# Nanobody substitutions against a FeoA-like domain

The starting design is a 116-residue nanobody that sits with its CDR2 and CDR3 loops against the target, a ferrous iron transporter FeoA-like domain-containing protein from Bacillota.

Target sequence: MGIPMNKLGRGRSATVLGLTAQGAFRNRLLDLGLVPGTSVERVMTSPAGDPVCYRIRGAMIALRSSDAACVRVQD

Starting nanobody: QLQLVESGGGLVQAGGSMRLSCAASGSISSSAMGWHRQAPGKQRELVAAISGSDIMYDDSVKGRFTISRDNTKNTVYLQMNSLKVEDTAVYYCARLPTVGQLRSYWGQGTQVTVSS

Co-folded model of the target and the binder:
């Protein structure tokens, strides 16, 4: 059971379960560190919903909400 | 290629204030921008971030530091008040990586030294 990462609340952490993205887009998400087993924290929310900021292994990344939805997490 | 240049660092007495600036070579209005710091022997840590009107602070600086952005000048600021010796670090401005652009953009850093 898991939720899309863009549904993770501000200040909450979760573990990546997997990605629904495919092809080059999937590879870019993996290159950002969004691999199964990795912990992510949602650190801020844009008022427009884009970008959304996450902390992954001490690094900050920004994703469109629609892109973050392709990452499944378990909180 | 986005370039970021920090300025405003220097020596300040404990309890003092300082304002850092980060000038960008292009638009940052749709970007998530962060101020990080690295004290000697420590890992670089995020202290404040801004995306749109949403702002985050590390607990160690909340209430003392204020991040802001002027989109017309493509500049991010960090106002630091009630400075402590433990705030001594090199402060870096960054644009956070995205799916469309995996590379972080970092400034060169500006030294902040807080003396007791």
């Amino acid at each position: 059971m898991g939720i899309p990462m863009n549904k993770l609340g501000r200040g909450r952490s979760a573990t990546v379960l997997g990605l629904t993205a495919q092809g080059a887009f999937r590879n870019r998400l993996l290159d950002l560190g969004l691999v199964p087993g990795t912990s992510v924290e949602r650190v801020m929310t844009s008022p427009a919903g884009d970008p959304v900021c996450y902390r992954i292994r001490g690094a900050m990344i920004a994703l469109r909400s629609s892109d973050a939805a392709c990452v499944r997490v378990q909180d | 290629q986005l370039q970021l240049v920090e300025s405003g660092g220097g020596l300040v007495q404990a309890g003092g204030s300082m304002r850092l600036s980060c000038a960008a070579s292009g638009s940052i209005s749709s970007s998530a921008m962060g101020w990080h710091r690295q004290a000697p022997g420590k890992q670089r840590e995020l202290v404040a971030a801004i995306s749109g009107s949403d702002i985050m602070y590390d607990d160690s600086v909340k209430g003392r530091f204020t991040i802001s952005r002027d989109n017309t000048k493509n500049t991010v600021y960090l106002q630091m008040n009630s400075l402590k010796v433990e705030d001594t670090a090199v402060y870096y401005c960054a644009r956070l990586p995205t799916v469309g652009q995996l590379r972080s953009y970092w400034g060169q850093g500006t030294q902040v030294t807080v003396s007791s």

In CDR2, Asp54 and Met56 rest on target Met44. In CDR3, Leu96 to Thr98 follow the target strand from Met60 to Ala62, while Val99 and Leu102 meet the helical surface formed by target Phe25, Arg28, Asp31 and Leu32. Numbering is sequential along each chain and follows no antibody scheme.

All structures and binding changes here are computed by a model, not measured. Each step modifies the parent sequence, meaning the best nanobody so far, and is compared with it.

## 1. Positions 100 and 102

Methionine in place of Gly100, together with phenylalanine in place of Leu102, lowers predicted affinity. In the parent, Gly100 has no consistent partner and Leu102 lies against target Asp31 and Leu32. The variant cannot be placed reliably, and neither CDR3 substitution can be blamed alone.

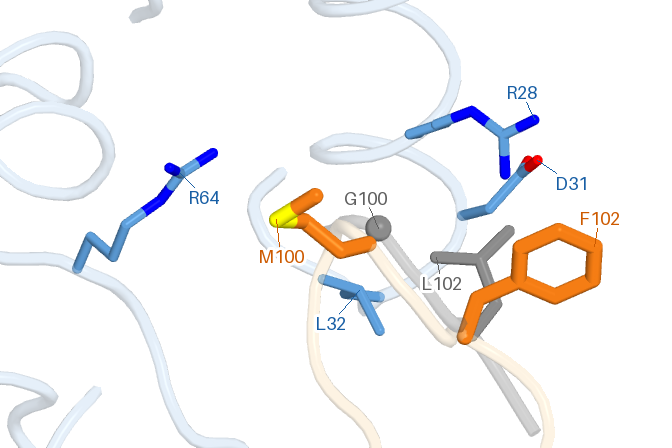
Met100 and Phe102 (orange) replace glycine and leucine (gray) near target Arg28, Asp31, Leu32 and Arg64 (blue). Throughout, dashed lines are the polar contacts of just the one model drawn; the discussion ignores those that don't recur across predictions.

## 2. Position 102

Proline in place of Leu102 is predicted to be deleterious. No dependable pose emerges, but proline may be too short to reach target Asp31 and Leu32 as leucine does, or may distort the loop.

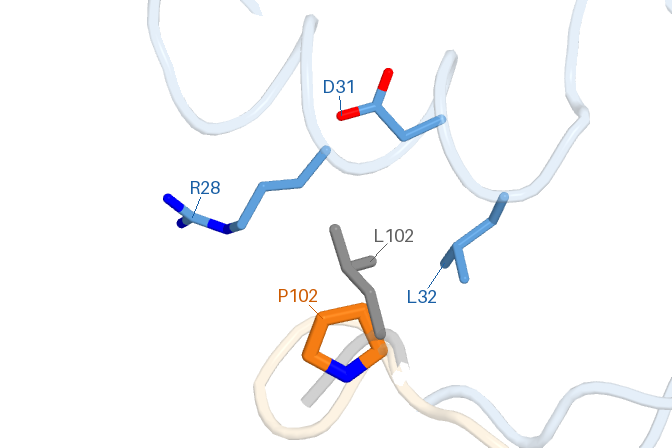
Proline replaces Leu102 near target Arg28, Asp31 and Leu32.

## 3. Position 54

With arginine in place of Asp54, predicted binding is far stronger, and the substitution is carried forward. Aspartate lies on target Met44, whereas arginine lies against target Ser46 and Pro51 and hydrogen bonds to the backbone of target Asp50. Binder Met56 also picks up target Thr45. A long, positive hydrogen bond donor plausibly suits this aspartate-bearing loop better than a short acid does.

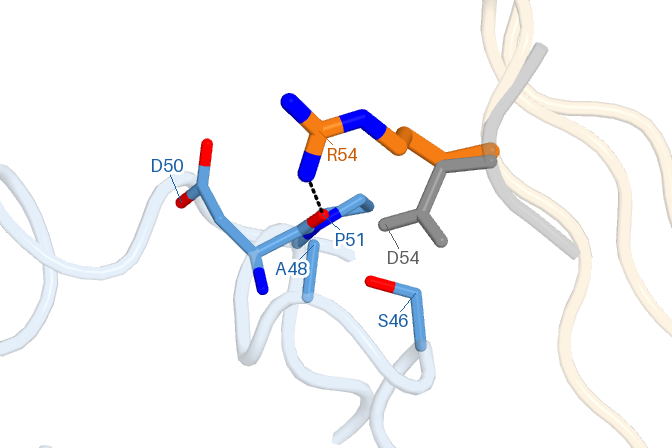
Arginine replaces Asp54 near target Ser46, Ala48, Asp50 and Pro51, with the old binder laid onto the new pose.

## 4. Position 98

Tyrosine in place of Thr98 is predicted to destabilize the complex severely. Threonine sits against target Ala62, and the variant has no trustworthy pose. There may be no room for an aromatic ring where CDR3 runs so close to the strand.

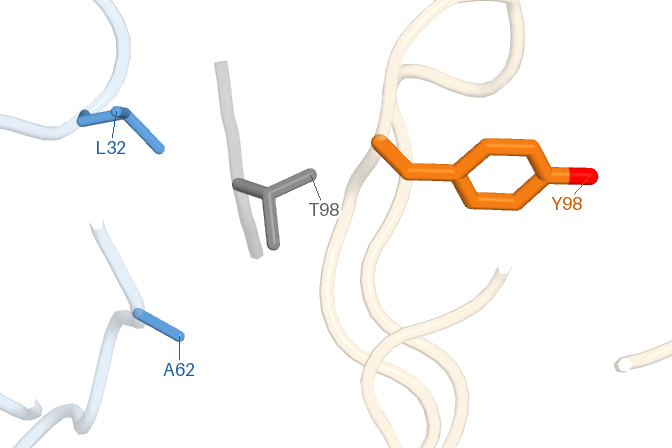
Tyrosine replaces Thr98 near target Leu32 and Ala62, with the variant laid onto the parent's pose.

## 5. Position 57

Leucine in place of Tyr57 gives higher predicted affinity and joins the parent sequence. Either CDR2 side chain only grazes target Met44, so local contacts do not explain the gain. Farther away, the backbone of binder Val99 acquires a hydrogen bond to target Arg28, suggesting an indirect effect.

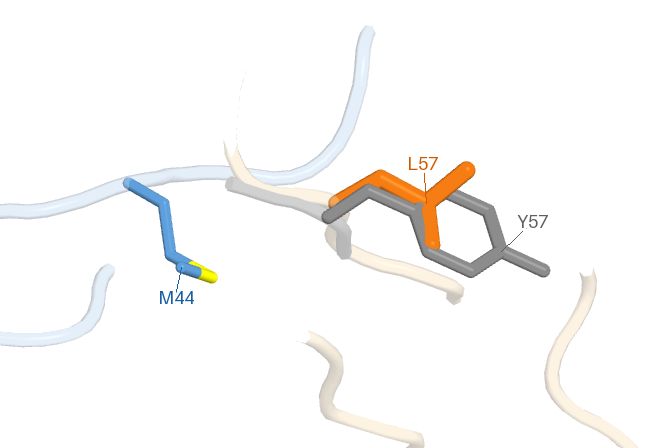
Leucine replaces Tyr57 near target Met44.

## 6. Position 100

Glutamate in place of Gly100 is predicted to be beneficial and is kept. Glycine's backbone hydrogen bond to target Arg28 gives way to a salt bridge with target Arg64. That attraction seems to outweigh any repulsion from nearby target Asp67.

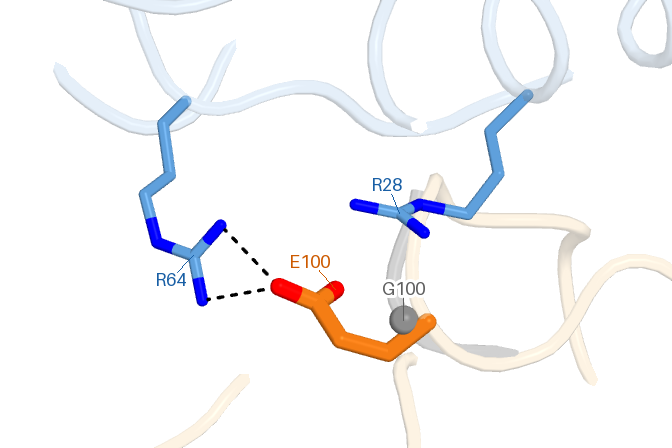
Glutamate replaces Gly100 near target Arg28 and Arg64.

## 7. Position 54

Aspartate in place of Arg54 weakens predicted binding, so arginine stays. Aspartate still touches target Pro51, but its carboxylate cannot donate the hydrogen bond to the backbone of target Asp50. This reversal supports the interpretation of step 3.

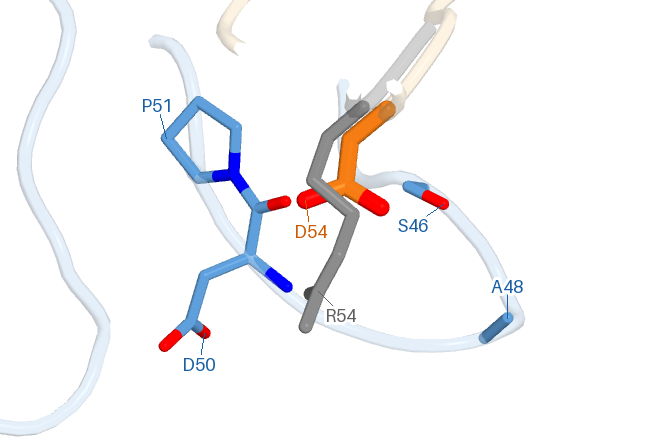
Aspartate replaces Arg54 near target Ser46, Ala48, Asp50 and Pro51.

## 8. Positions 32 and 96

With valine in place of Ala32 and isoleucine in place of Leu96, the nanobody is expected to be a stronger binder and becomes the parent sequence. In the preceding model, both original residues merely brush the target. Now Val32 in CDR1 presses on target Ala62, and Ile96 covers target Met60, Ile61 and Ala62.

Elsewhere, binder Ser51 and Arg54 gain contact with the target loop, while binder Met56 and Pro97 lose target Cys53 and Ile61, respectively. The beta-branched side chains probably fit the strand more snugly, though their separate contributions are unknown.

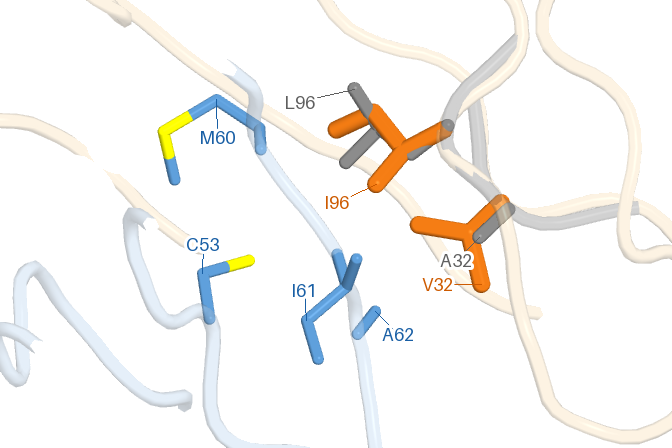
Valine replaces Ala32 and isoleucine replaces Leu96 near target Cys53, Met60, Ile61 and Ala62.

## 9. Position 99

Threonine in place of Val99 is predicted to be neutral and is not adopted. It adds contact with target Phe25 and preserves the main-chain hydrogen bond to target Arg28, an interaction that needs no particular side chain.

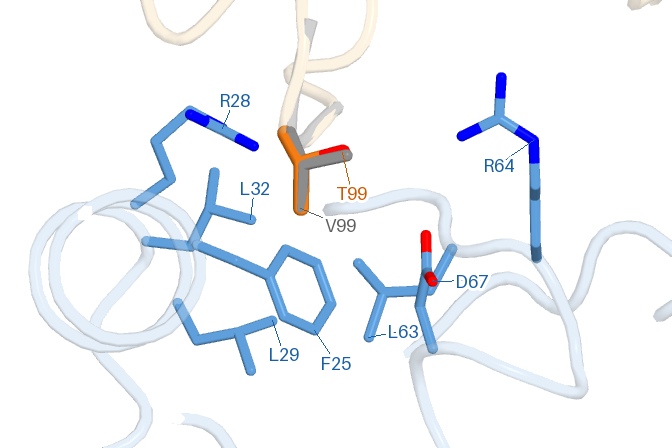
Threonine replaces Val99 amid target Phe25, Arg28, Leu29 and Leu63.

## 10. Position 97

Lysine in place of Pro97 leaves predicted affinity about the same, and proline stays. Both form a backbone-to-backbone hydrogen bond with target Ala62. Lysine also reaches target Leu32 and Ile61, but the cost of placing a charge beside them may cancel the added packing.

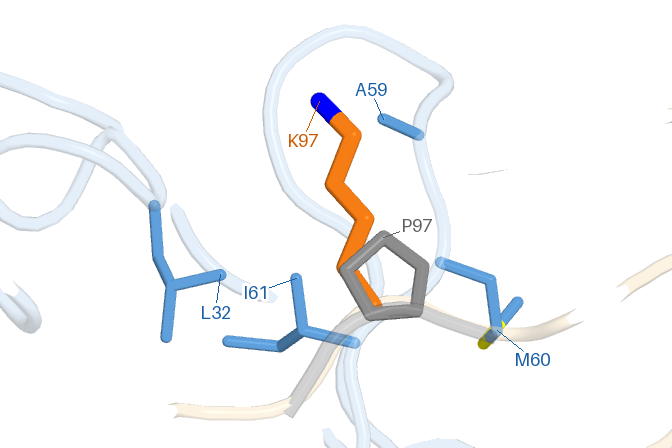
Lysine replaces Pro97 near target Leu32, Met60 and Ile61.

## 11. Position 57

With serine in place of Leu57, predicted binding is essentially unchanged, and the parent keeps leucine. Both only skim target Met44. Binder Val99 gains target Leu29, while binder Arg54 loses target Pro51. Since a small polar residue serves about as well, step 5 may owe more to removing tyrosine than to adding leucine.

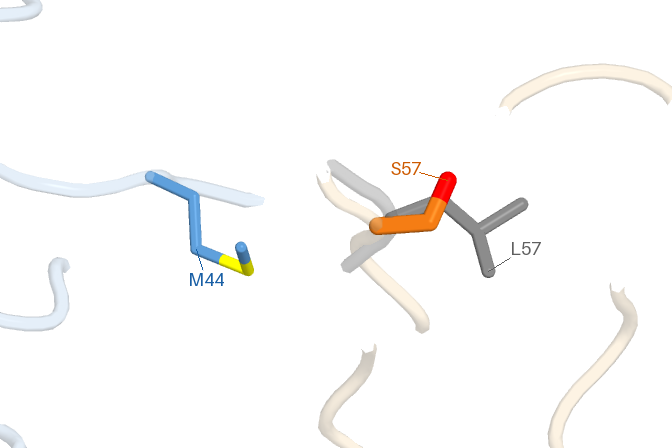
Serine replaces Leu57 near target Met44.

## 12. Position 99

Alanine in place of Val99 makes no appreciable difference to predicted affinity, so valine remains. The backbone hydrogen bond to target Arg28 persists, as it does with threonine. Among these small residues, the main chain appears to matter most.

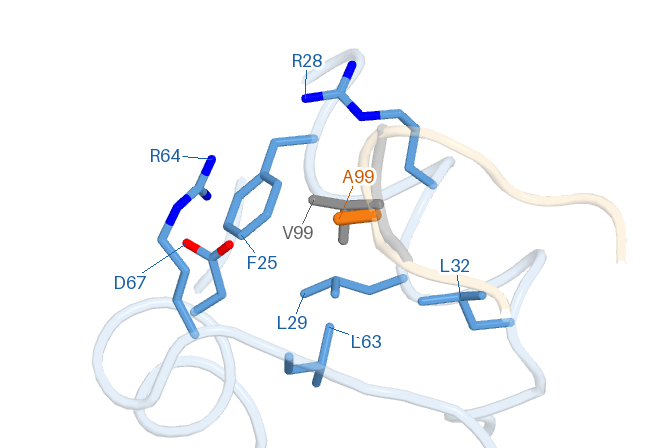
Alanine replaces Val99 amid target Phe25, Arg28, Leu29 and Leu63.

## 13. Position 56

Valine in place of Met56 is expected to give a weaker binder. Both touch target Met44, Thr45, Ser46 and Pro51, but neighboring binder Arg54 shifts. It gains a salt bridge with target Asp50 while losing its hydrogen bond to that residue's backbone and its contact with target Ser46 and Pro51. Methionine's long, flexible chain may help seat the arginine.

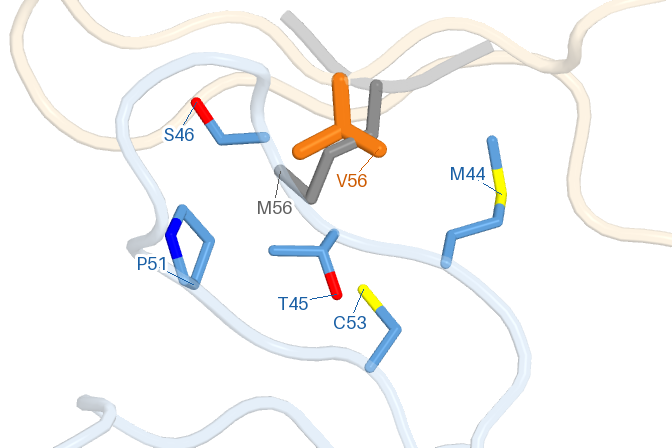
Valine replaces Met56 near target Met44, Thr45, Ser46 and Pro51.

## 14. Positions 56 and 58

With histidine in place of Met56 and methionine in place of Asp58, predicted affinity is far lower. Histidine misses target Thr45, and binder Arg54 loses target Ser46, Ala48 and the hydrogen bond to Asp50. Position 58 hardly reaches target Met44 in either form. A disturbed CDR2 fit is a likely cause, but the effects of the two substitutions cannot be separated.

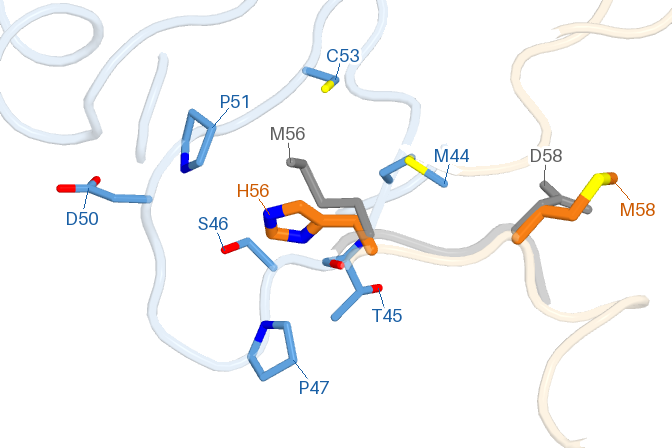
Histidine replaces Met56 and methionine replaces Asp58 near target Met44, Thr45, Ser46 and Pro51.

## 15. Positions 54 and 97

Lysine in place of Arg54, combined with glutamine in place of Pro97, is predicted to destabilize the complex. Lysine retains target Pro51 but gives up target Ser46, Ala48 and the bond to the Asp50 backbone. Glutamine makes the same contacts as the neutral lysine of step 10. This points to position 54, where positive charge alone may not suffice, although neither substitution is tested by itself.

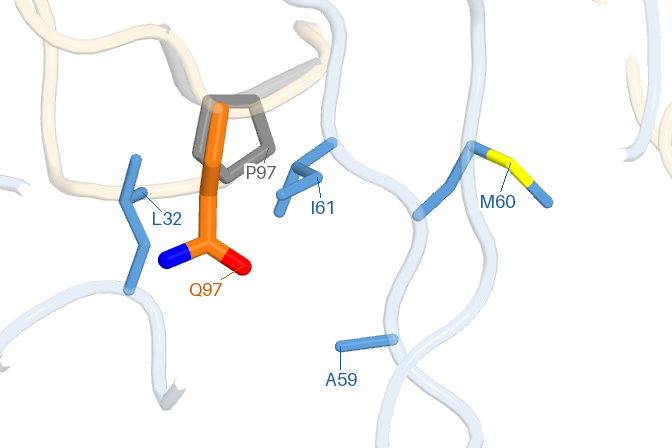
Glutamine replaces Pro97 near target Leu32, Met60 and Ile61.

## 16. Positions 56 and 100

Asparagine in place of Met56 and lysine in place of Glu100 together weaken predicted binding. Asparagine hydrogen bonds to the backbone of target Ser46 and Pro51 but packs less widely, and binder Arg54 slips off target Ser46, Ala48 and Pro51. Lysine turns the salt bridge with target Arg64 into a meeting of like charges. Either change could account for the loss.

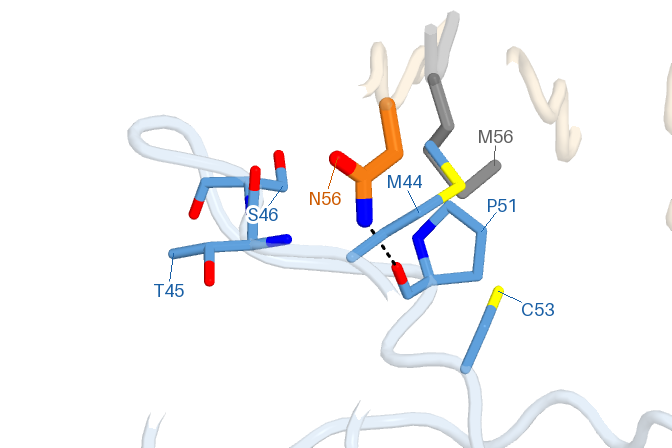
Asparagine replaces Met56 near target Met44, Thr45, Ser46 and Pro51.

## The best-ranked design

The design from step 8 ranks highest, with predicted binding far stronger than at the start. It carries Val32, Arg54, Leu57, Ile96 and Glu100, and its interface is modelled with confidence.

Final sequence: QLQLVESGGGLVQAGGSMRLSCAASGSISSSVMGWHRQAPGKQRELVAAISGSRIMLDDSVKGRFTISRDNTKNTVYLQMNSLKVEDTAVYYCARIPTVEQLRSYWGQGTQVTVSS

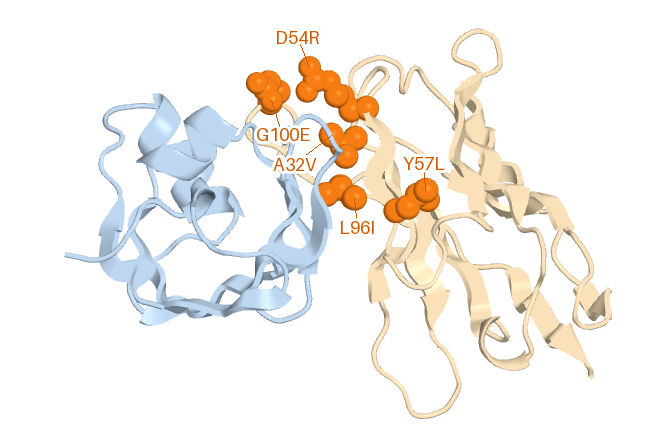
The final complex shows the target in pale blue, the binder in pale orange and the side chains that differ from the start as orange spheres.

## What this target wants

In CDR2, the predictions favor arginine at 54, lying along the target loop from Ser46 to Pro51 and donating a hydrogen bond to its backbone. Beside it they favor methionine at 56, spanning target Met44 to Ser46 and Pro51. Leucine or serine suits position 57.

Against the target strand from Met60 to Ala62, they favor compact, branched side chains: Val32 with Ile96, and Thr98. Binder positions 97 and 99 supply backbone hydrogen bonds and tolerate the alternatives tried alone. An acid at 100 pairs with target Arg64, and leucine at 102 covers the target helix. The framework adds contacts that no step tests, with Leu46 on target Met44, Cys53 and Met60, and Asp59 paired with target Arg10.

The predictions argue against aspartate at 54, valine at 56, tyrosine at 57 or 98, and proline at 102. Lysine at 54 or 100, histidine or asparagine at 56, methionine at 58 or 100, and phenylalanine at 102 also merit caution, though the evidence comes only from paired substitutions.